The target is a homing endonuclease LAGLIDADG domain-containing protein from Methanopyrus kandleri.

Target sequence: MVSLDYIAGFFDGEGSVVVRFVRDGRYRAGYRVSTKVVFVQKERDVLEEIHETLGMGHLYRRGSDGVWYLEIYRREDLREFVELIGNRTMVKRDALERLATVLELLEGGVHGSRDGLERIREVWEG

Starting nanobody, numbered sequentially along the chain: QVQLQESGGGLVQAGGSLRLSCAASGSIDLINFMGWYRQAPGKQRELVAHSLRSGIAGYADSVKGRFTISRDNAKNTVYLQMNSLKPEDTAVYYCNALVTDRGGDATDYWGQGTQVTVSS

Predicted structure:
């Protein structure tokens, strides 16, 4: 029940793009790449409306701080999120553009080698 | 193996333009990423611009709006159009390609570098 422009403005203020390089011995290069988009809010209702509008992500309350989170983590959903929201953001536009780059490199499987993992790190941190 | 050959560097007055080229040759299966890095004396090498297989391009903040990366798939070549050049753009520019081999491993290849000098 909210517009994409509302969601983009909310994301500029309360959202984050998270890319983490997590040590994981199951991966040939020793790390996996975790990608997600996060909305954070004390109030459930606004995140529930965003969740219903987007049709993606996992809405939950974190027990340690009592705060509500909407996390989007499936790569297909993240690509769609960037397509829907990216050009509507101002503050987070650069982060979403970098996320799109990271997602394409991951789709190409390059994170299975050290050189590919380093490239992902460079485009994200860059 | 893959070889990268840069060209197009030189001396130019501030405000001028140069176009760098990087041609890839050799045993090329798939190029996931092509990029231009630069290194000025006494500084760390930095990523300037990149182009992905899909056509997604990205730029360092210091060059956004002035530099444009493009590619010619038929020639396995990428270009960096550098407009409105400033003395701080003076550096050796290196081409980089991330090439996926038949076994699925991705390997970096680097050119020898081409000097760009921008005089005030």
């Amino acid at each position: 029940m909210v517009s994409l422009d509302y969601i983009a403005g909310f994301f500029d203020g309360e959202g984050s793009v998270v890319v983490r390089f997590v040590r994981d011995g199951r991966y040939r290069a020793g790390y996996r790449v975790s990608t997600k988009v996060v909305f954070v809010q004390k109030e459930r209702d606004v995140l529930e409306e965003i969740h219903e509008t987007l049709g993606m992500g996992h809405l939950y309350r974190r027990g340690s701080d009592g705060v509500w989170y909407l996390e989007i983590y499936r790569r297909e959903d993240l690509r769609e999120f960037v397509e829907l929201i990216g050009n509507r953001t101002m503050v987070k536009r650069d982060a979403l553009e970098r996320l799109a780059t990271v997602l394409e490199l991951l789709e190409g499987g390059v994170h299975g080698s050290r050189d590919g993992l380093e490239r992902i790190r460079e485009v994200w941190e860059g | 193996q893959v070889q990268l050959q840069e060209s197009g560097g030189g001396l130019v007055q501030a405000g001028g333009s140069l176009r760098l080229s990087c041609a890839a040759s050799g045993s090329i299966d798939l190029i996931n990423f092509m990029g231009w890095y630069r290194q000025a004396p006494g500084k760390q090498r930095e990523l300037v611009a990149h182009s992905l297989r899909s056509g997604i391009a990205g730029y360092a903040d210091s060059v956004k709006g002035r530099f444009t990366i493009s590619r010619d798939n038929a020639k396995n070549t990428v270009y960096l159009q550098m407009n409105s050049l400033k003395p701080e753009d003076t550096a050796v520019y290196y081409c980089n390609a991330l090439v996926t081999d038949r076994g699925g491993d991705a390997t970096d290849y680097w050119g020898q570098g081409t000097q760009v000098t921008v005089s005030s």

The structures here are computed rather than measured, so every effect on binding is a prediction.

## Step 1: A106T

What happens when A106T puts a branched side chain into the binder's CDR3?

Prediction: The mutation is expected to reduce affinity, and the starting design remains the reference. Ala106 rests against target Val110 and forms a backbone hydrogen bond with target Ser113. The threonine variant has no reliable bound pose, so crowding is only a possible explanation.

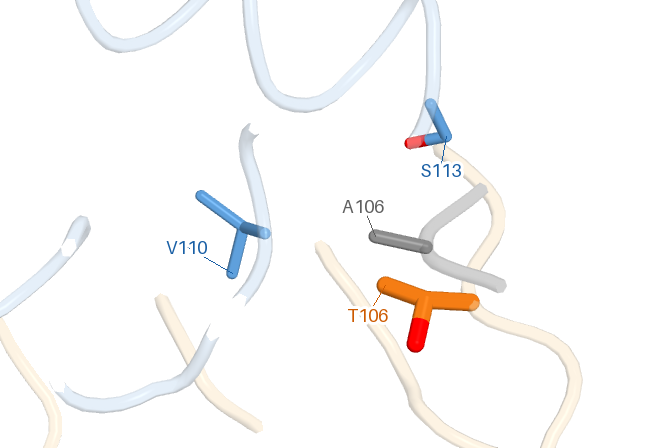
A106T overlaid on the reference pose near target Val110 and Ser113, with the old side chain gray, the new one orange and target residues blue. Here and below, any dashes link polar atoms that lie close in one sampled model; the text counts only contacts that most of the models share.

## Step 2: S54Y

How does CDR2 respond to an aromatic ring, introduced by S54Y?

Prediction: Binding is predicted to be severely impaired. Ser54 hydrogen-bonds to target Glu104 through both backbone and side chain, whereas the variant cannot be placed with confidence. Tyrosine retains a hydroxyl but probably holds it too far out to take over from serine.

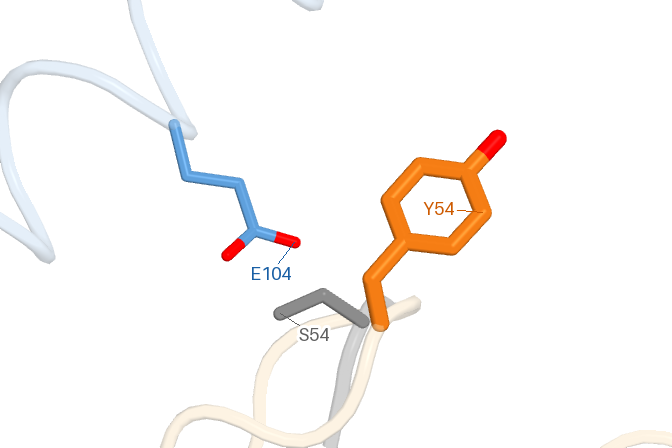
S54Y beside target Glu104.

## Step 3: A106K

Back in CDR3, what does the long, flexible side chain of A106K do?

Prediction: This variant is expected to be a much weaker binder. No dependable pose shows whether alanine's contacts with target Val110 and Ser113 survive. Lysine's length and charge may both be awkward next to the nonpolar valine.

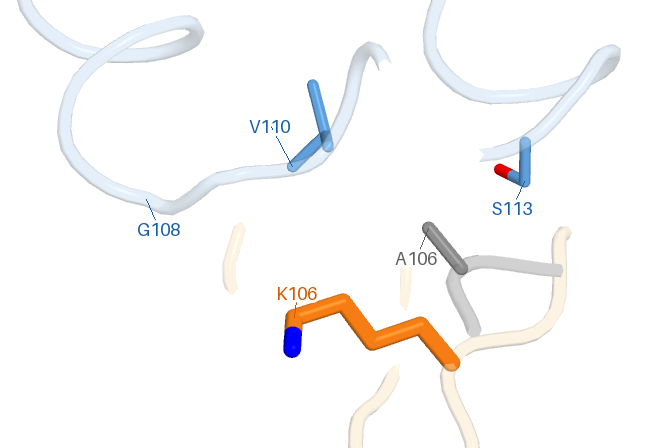
A106K overlaid on the reference pose near target Gly108, Val110 and Ser113.

## Step 4: A106H

And what if A106H places a flat ring at the same position?

Prediction: The mutation is predicted to be very harmful, and the binding pose is again uncertain. Threonine, lysine and histidine differ in chemistry but are all larger than alanine, which suggests that space beside target Val110 and Ser113 is limited.

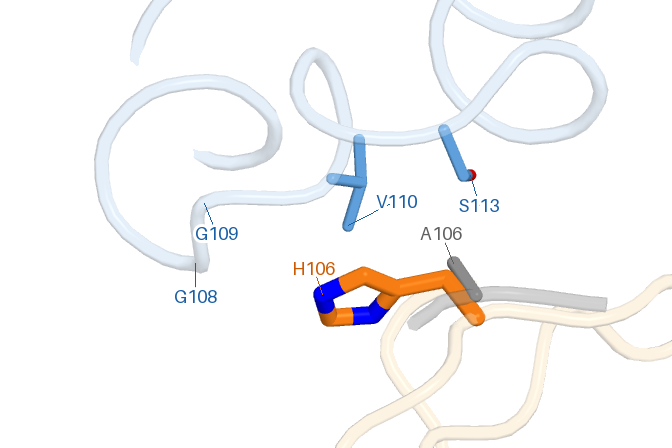
A106H with target Gly108, Gly109, Val110 and Ser113.

## Step 5: F33Q

What follows when F33Q trades a CDR1 ring for a polar amide?

Prediction: The trade is expected to reduce affinity sharply. Phe33 lies against target Arg119 and Val123, while the glutamine variant yields no trustworthy complex. A broad aromatic face probably covers the arginine and valine in a way that a flexible amide cannot.

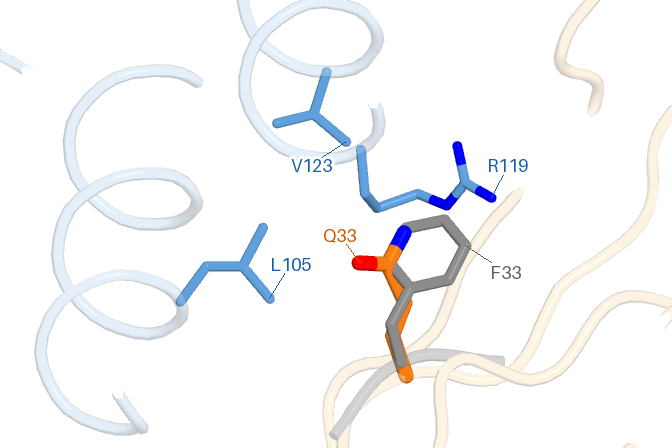
F33Q overlaid on the reference pose near target Leu105, Arg119 and Val123.

## Step 6: D108K

What comes of reversing a CDR3 charge with D108K?

Prediction: The reversal is predicted to impair binding. Binder Asp108 makes a salt bridge with target Arg119. It also touches target Asp115 and forms a backbone hydrogen bond with it, despite their shared negative charge. Lysine might merely exchange repulsion from Asp115 for repulsion from Arg119, though there is no reliable pose to confirm this.

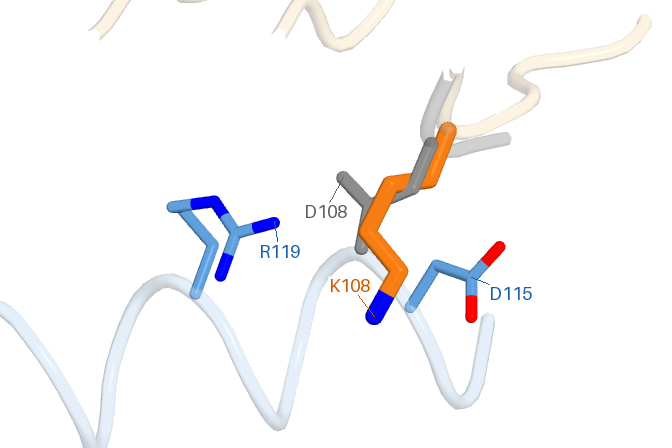
D108K overlaid on the reference pose near target Asp115 and Arg119.

## Step 7: D108N

What if D108N makes that position neutral?

Prediction: This mutation is predicted to improve binding greatly, and the variant becomes the reference. Asn108 keeps the backbone hydrogen bond and close contact with target Asp115, while a hydrogen bond replaces the salt bridge to target Arg119. Asparagine has nearly the shape of aspartate, so it likely preserves the fit while relieving the repulsion from Asp115. That relief appears to be worth more than the salt bridge.

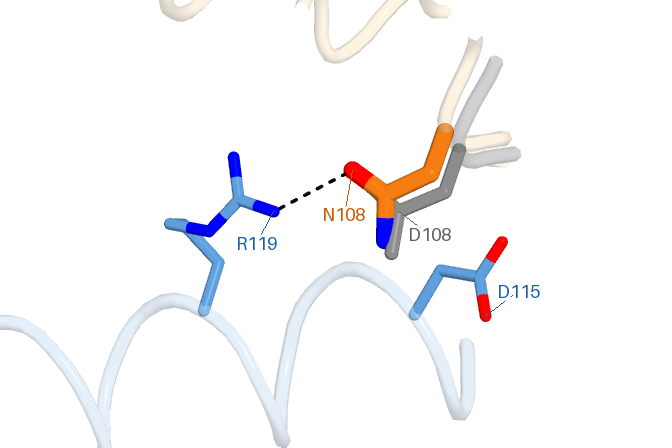
D108N with target Asp115 and Arg119.

## Step 8: T107K

Next door in CDR3, does a positive charge from T107K matter?

Prediction: It is predicted to be harmless but no real help, so Thr107 stays. Threonine and lysine both only graze target Asp115. Having an opposite charge nearby does not guarantee a salt bridge.

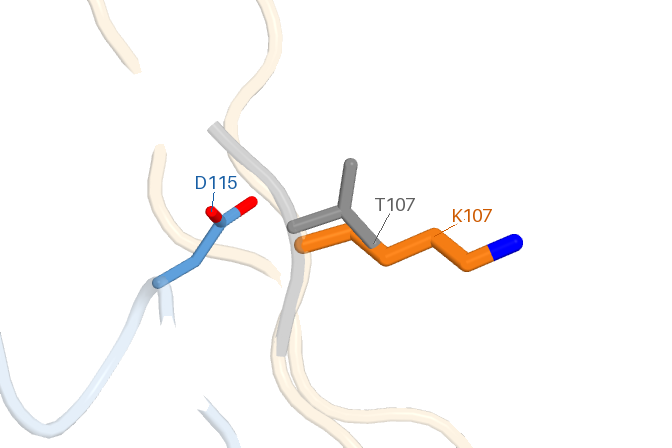
T107K near target Asp115.

## Step 9: N108R

How does arginine compare with asparagine when CDR3 takes N108R?

Prediction: The variant is expected to be a weaker binder than the reference. Arg108 retains the backbone hydrogen bond and packing with target Asp115, and adds salt bridges to target Asp115 and Glu118. However, the hydrogen bond to target Arg119 gives way to a close approach of positive charges, a cost that may outweigh the new bridges.

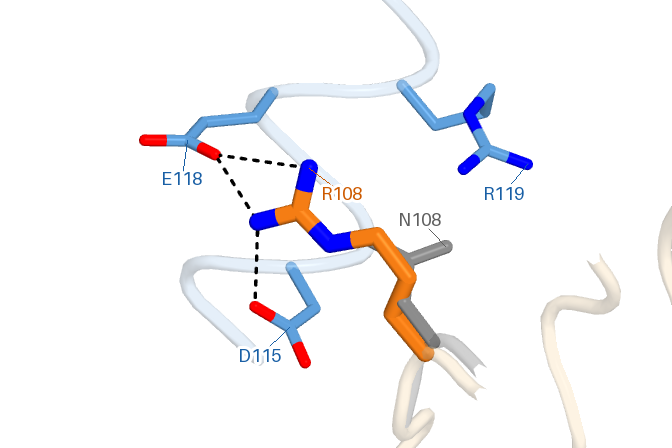
N108R among target Asp115, Glu118 and Arg119.

## Step 10: N108Y

What about an uncharged ring there, through N108Y?

Prediction: The ring is expected to reduce affinity substantially. Asn108 hydrogen-bonds with target Asp115 and Arg119, but the tyrosine variant finds no convincing placement. Neutrality alone seems insufficient, and compact size probably matters too.

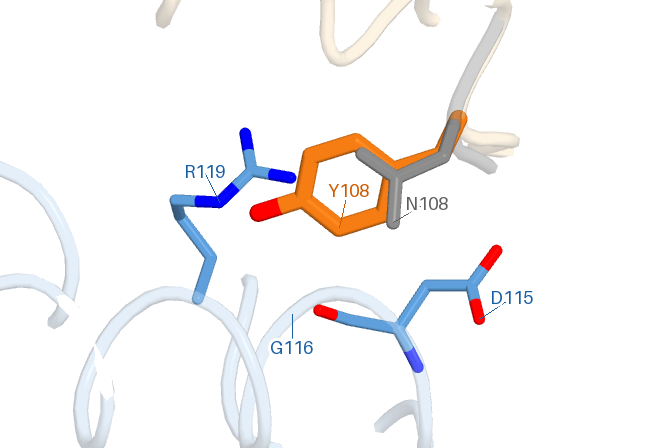
N108Y overlaid on the reference pose near target Asp115, Gly116 and Arg119.

## Step 11: L98I

Does it matter if L98I swaps a CDR3 leucine for its isomer?

Prediction: The swap is predicted to be highly harmful. Leu98 nestles against target Val110, Asp115, Gly116 and Arg119, and with isoleucine the pose becomes uncertain. Since size and hydrophobicity hardly change, branching closer to the backbone may be what spoils the fit.

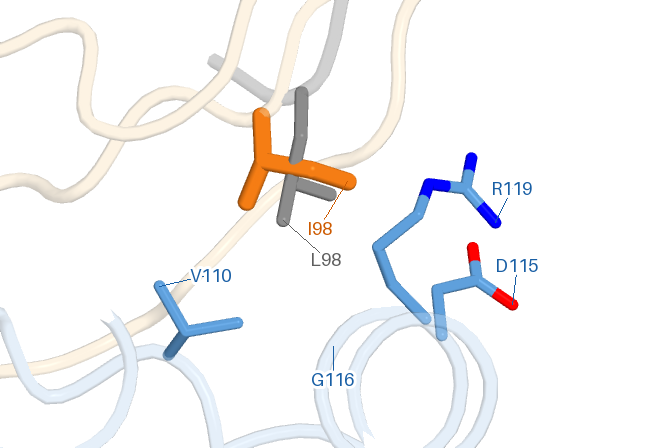
L98I with target Val110, Asp115, Gly116 and Arg119.

## Step 12: S54N

How does CDR2 fare when S54N replaces a hydroxyl with an amide?

Prediction: The mutation is predicted to impair binding. Asn54 touches target Glu104 and still hydrogen-bonds to it, but serine's backbone hydrogen bond is gone. Binder Ile56 also loses contact with target Ala100. Taken with the tyrosine result, this suggests that the loop needs a small residue here to sit close.

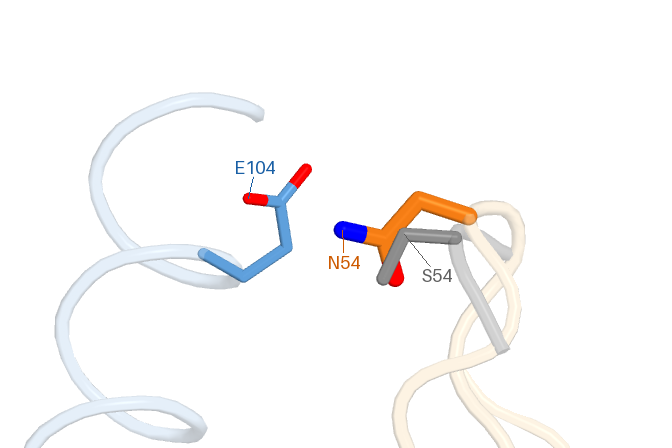
S54N beside target Glu104.

## Step 13: H50R

What does H50R, with its longer and positively charged side chain, do in CDR2?

Prediction: A far weaker binder is expected. His50 sits against target Thr101, whereas the arginine variant has no well-defined pose. Length or charge could be responsible, but the contacts do not say which.

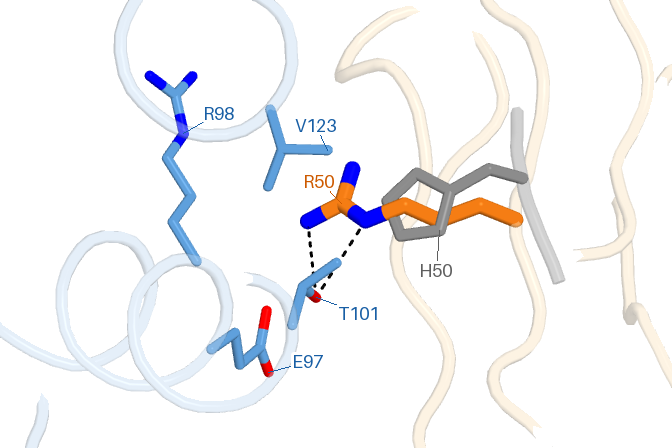
H50R with target Glu97, Arg98, Thr101 and Val123.

## Step 14: I56V

What is the effect of trimming a carbon from CDR2 with I56V?

Prediction: Affinity is expected to stay about the same, and the reference keeps Ile56. Isoleucine contacts target Ala100, while valine only brushes target Glu104. The Ala100 contact therefore seems dispensable, which makes its loss a less likely explanation for the S54N result.

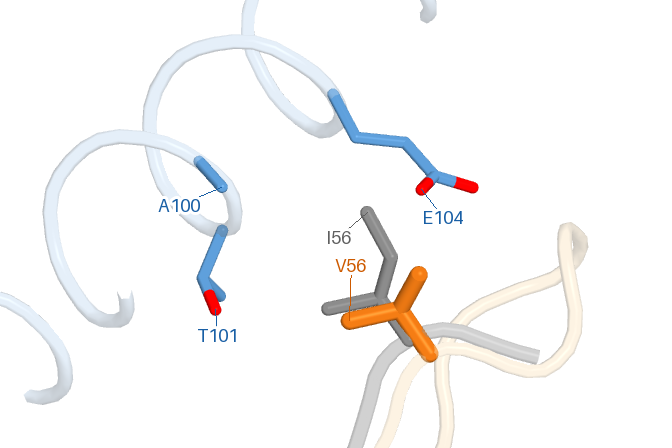
I56V near target Ala100, Thr101 and Glu104.

## Step 15: D29S

Does removing a negative charge from CDR1 with D29S make a difference?

Prediction: Binding is predicted to be essentially unchanged, and the mutation is not carried forward. Neither aspartate nor serine makes lasting contact with the target, so there is probably little to gain or lose.

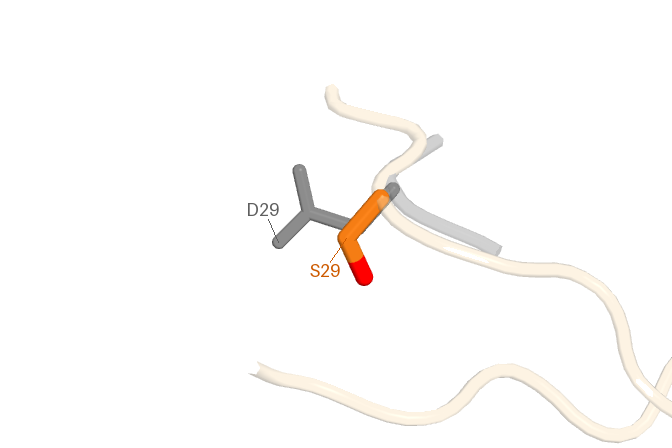
D29S, with no target residue close enough to be drawn.

## Step 16: N32H

Further along CDR1, what happens when N32H turns an amide into a ring?

Prediction: The mutation is expected to enhance affinity, and it joins D108N in the reference. Asn32 touches target Val110, while His32 reaches both Val110 and target Gly108. Elsewhere, binder Asp105 gains contact with target Ser113. The ring plausibly covers this patch more fully, though the added CDR3 contact may also contribute.

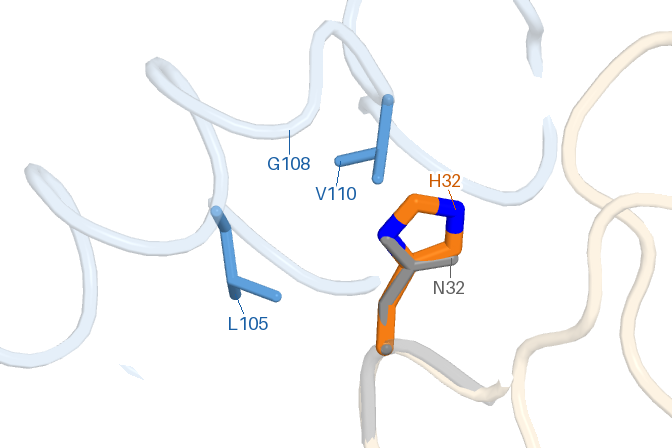
N32H with target Leu105, Gly108 and Val110.

## Step 17: R53P

How does CDR2 take the backbone constraint of R53P?

Prediction: Proline is predicted to be harmless, without a clear gain, so the reference stands. Both residues make only glancing contact with target Glu104, suggesting that the arginine's charge contributes little.

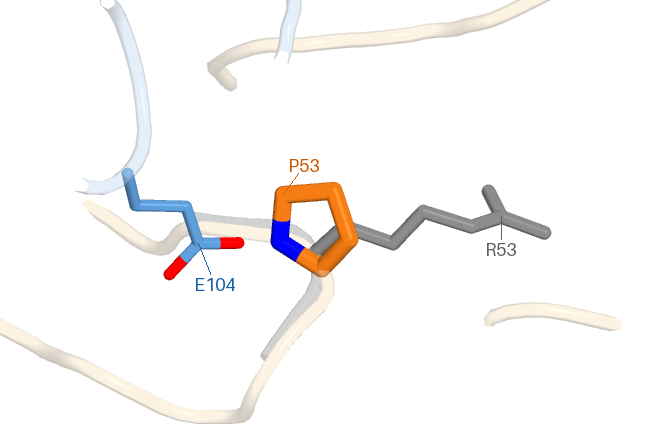
R53P near target Glu104.

## What the target wants

The best design carries D108N and N32H. It is expected to be a much stronger binder than the starting nanobody, although confidence in its modelled interface is only moderate.

Final sequence: QVQLQESGGGLVQAGGSLRLSCAASGSIDLIHFMGWYRQAPGKQRELVAHSLRSGIAGYADSVKGRFTISRDNAKNTVYLQMNSLKPEDTAVYYCNALVTDRGGDATNYWGQGTQVTVSS

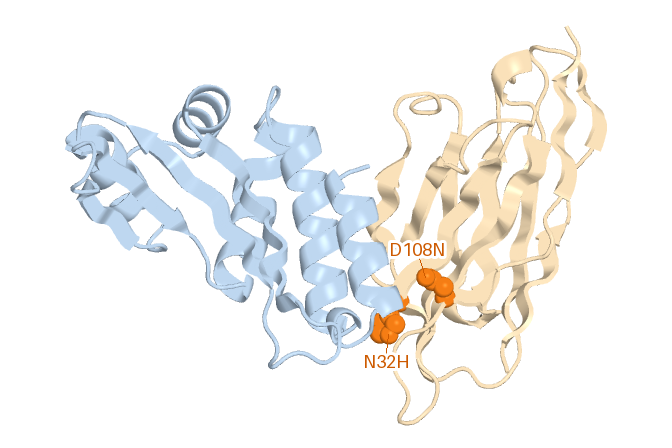
The final complex, with the target pale blue, the binder pale orange and the side chains from N32H and D108N as orange spheres.

The predictions favor a close fit around target Val110, Asp115 and Arg119. On the binder, that means leucine at 98, a small alanine at 106, an aromatic phenylalanine at 33 and histidine at 32. Binder position 108 faces both an acid and a base, and does best with the compact, neutral asparagine.

Along the target helix bearing Thr101 and Glu104, the predictions favor keeping the binder's His50 and its small, hydrogen-bonding Ser54. Binder Leu52 adds packing there, while binder Tyr37 and Asn96 hydrogen-bond to target Arg119. Salt bridges link binder Lys64 to target Asp94 and binder Asp105 to target Arg28. These supporting positions are not mutated, so their importance is untested.

The changes predicted to be harmful, and so best avoided, are added bulk at binder positions 54 and 106, isoleucine at 98, glutamine at 33, arginine at 50, and a charged or large residue at 108. Binder positions 29, 53, 56 and 107 tolerate the mutations tried but show no clear predicted gain.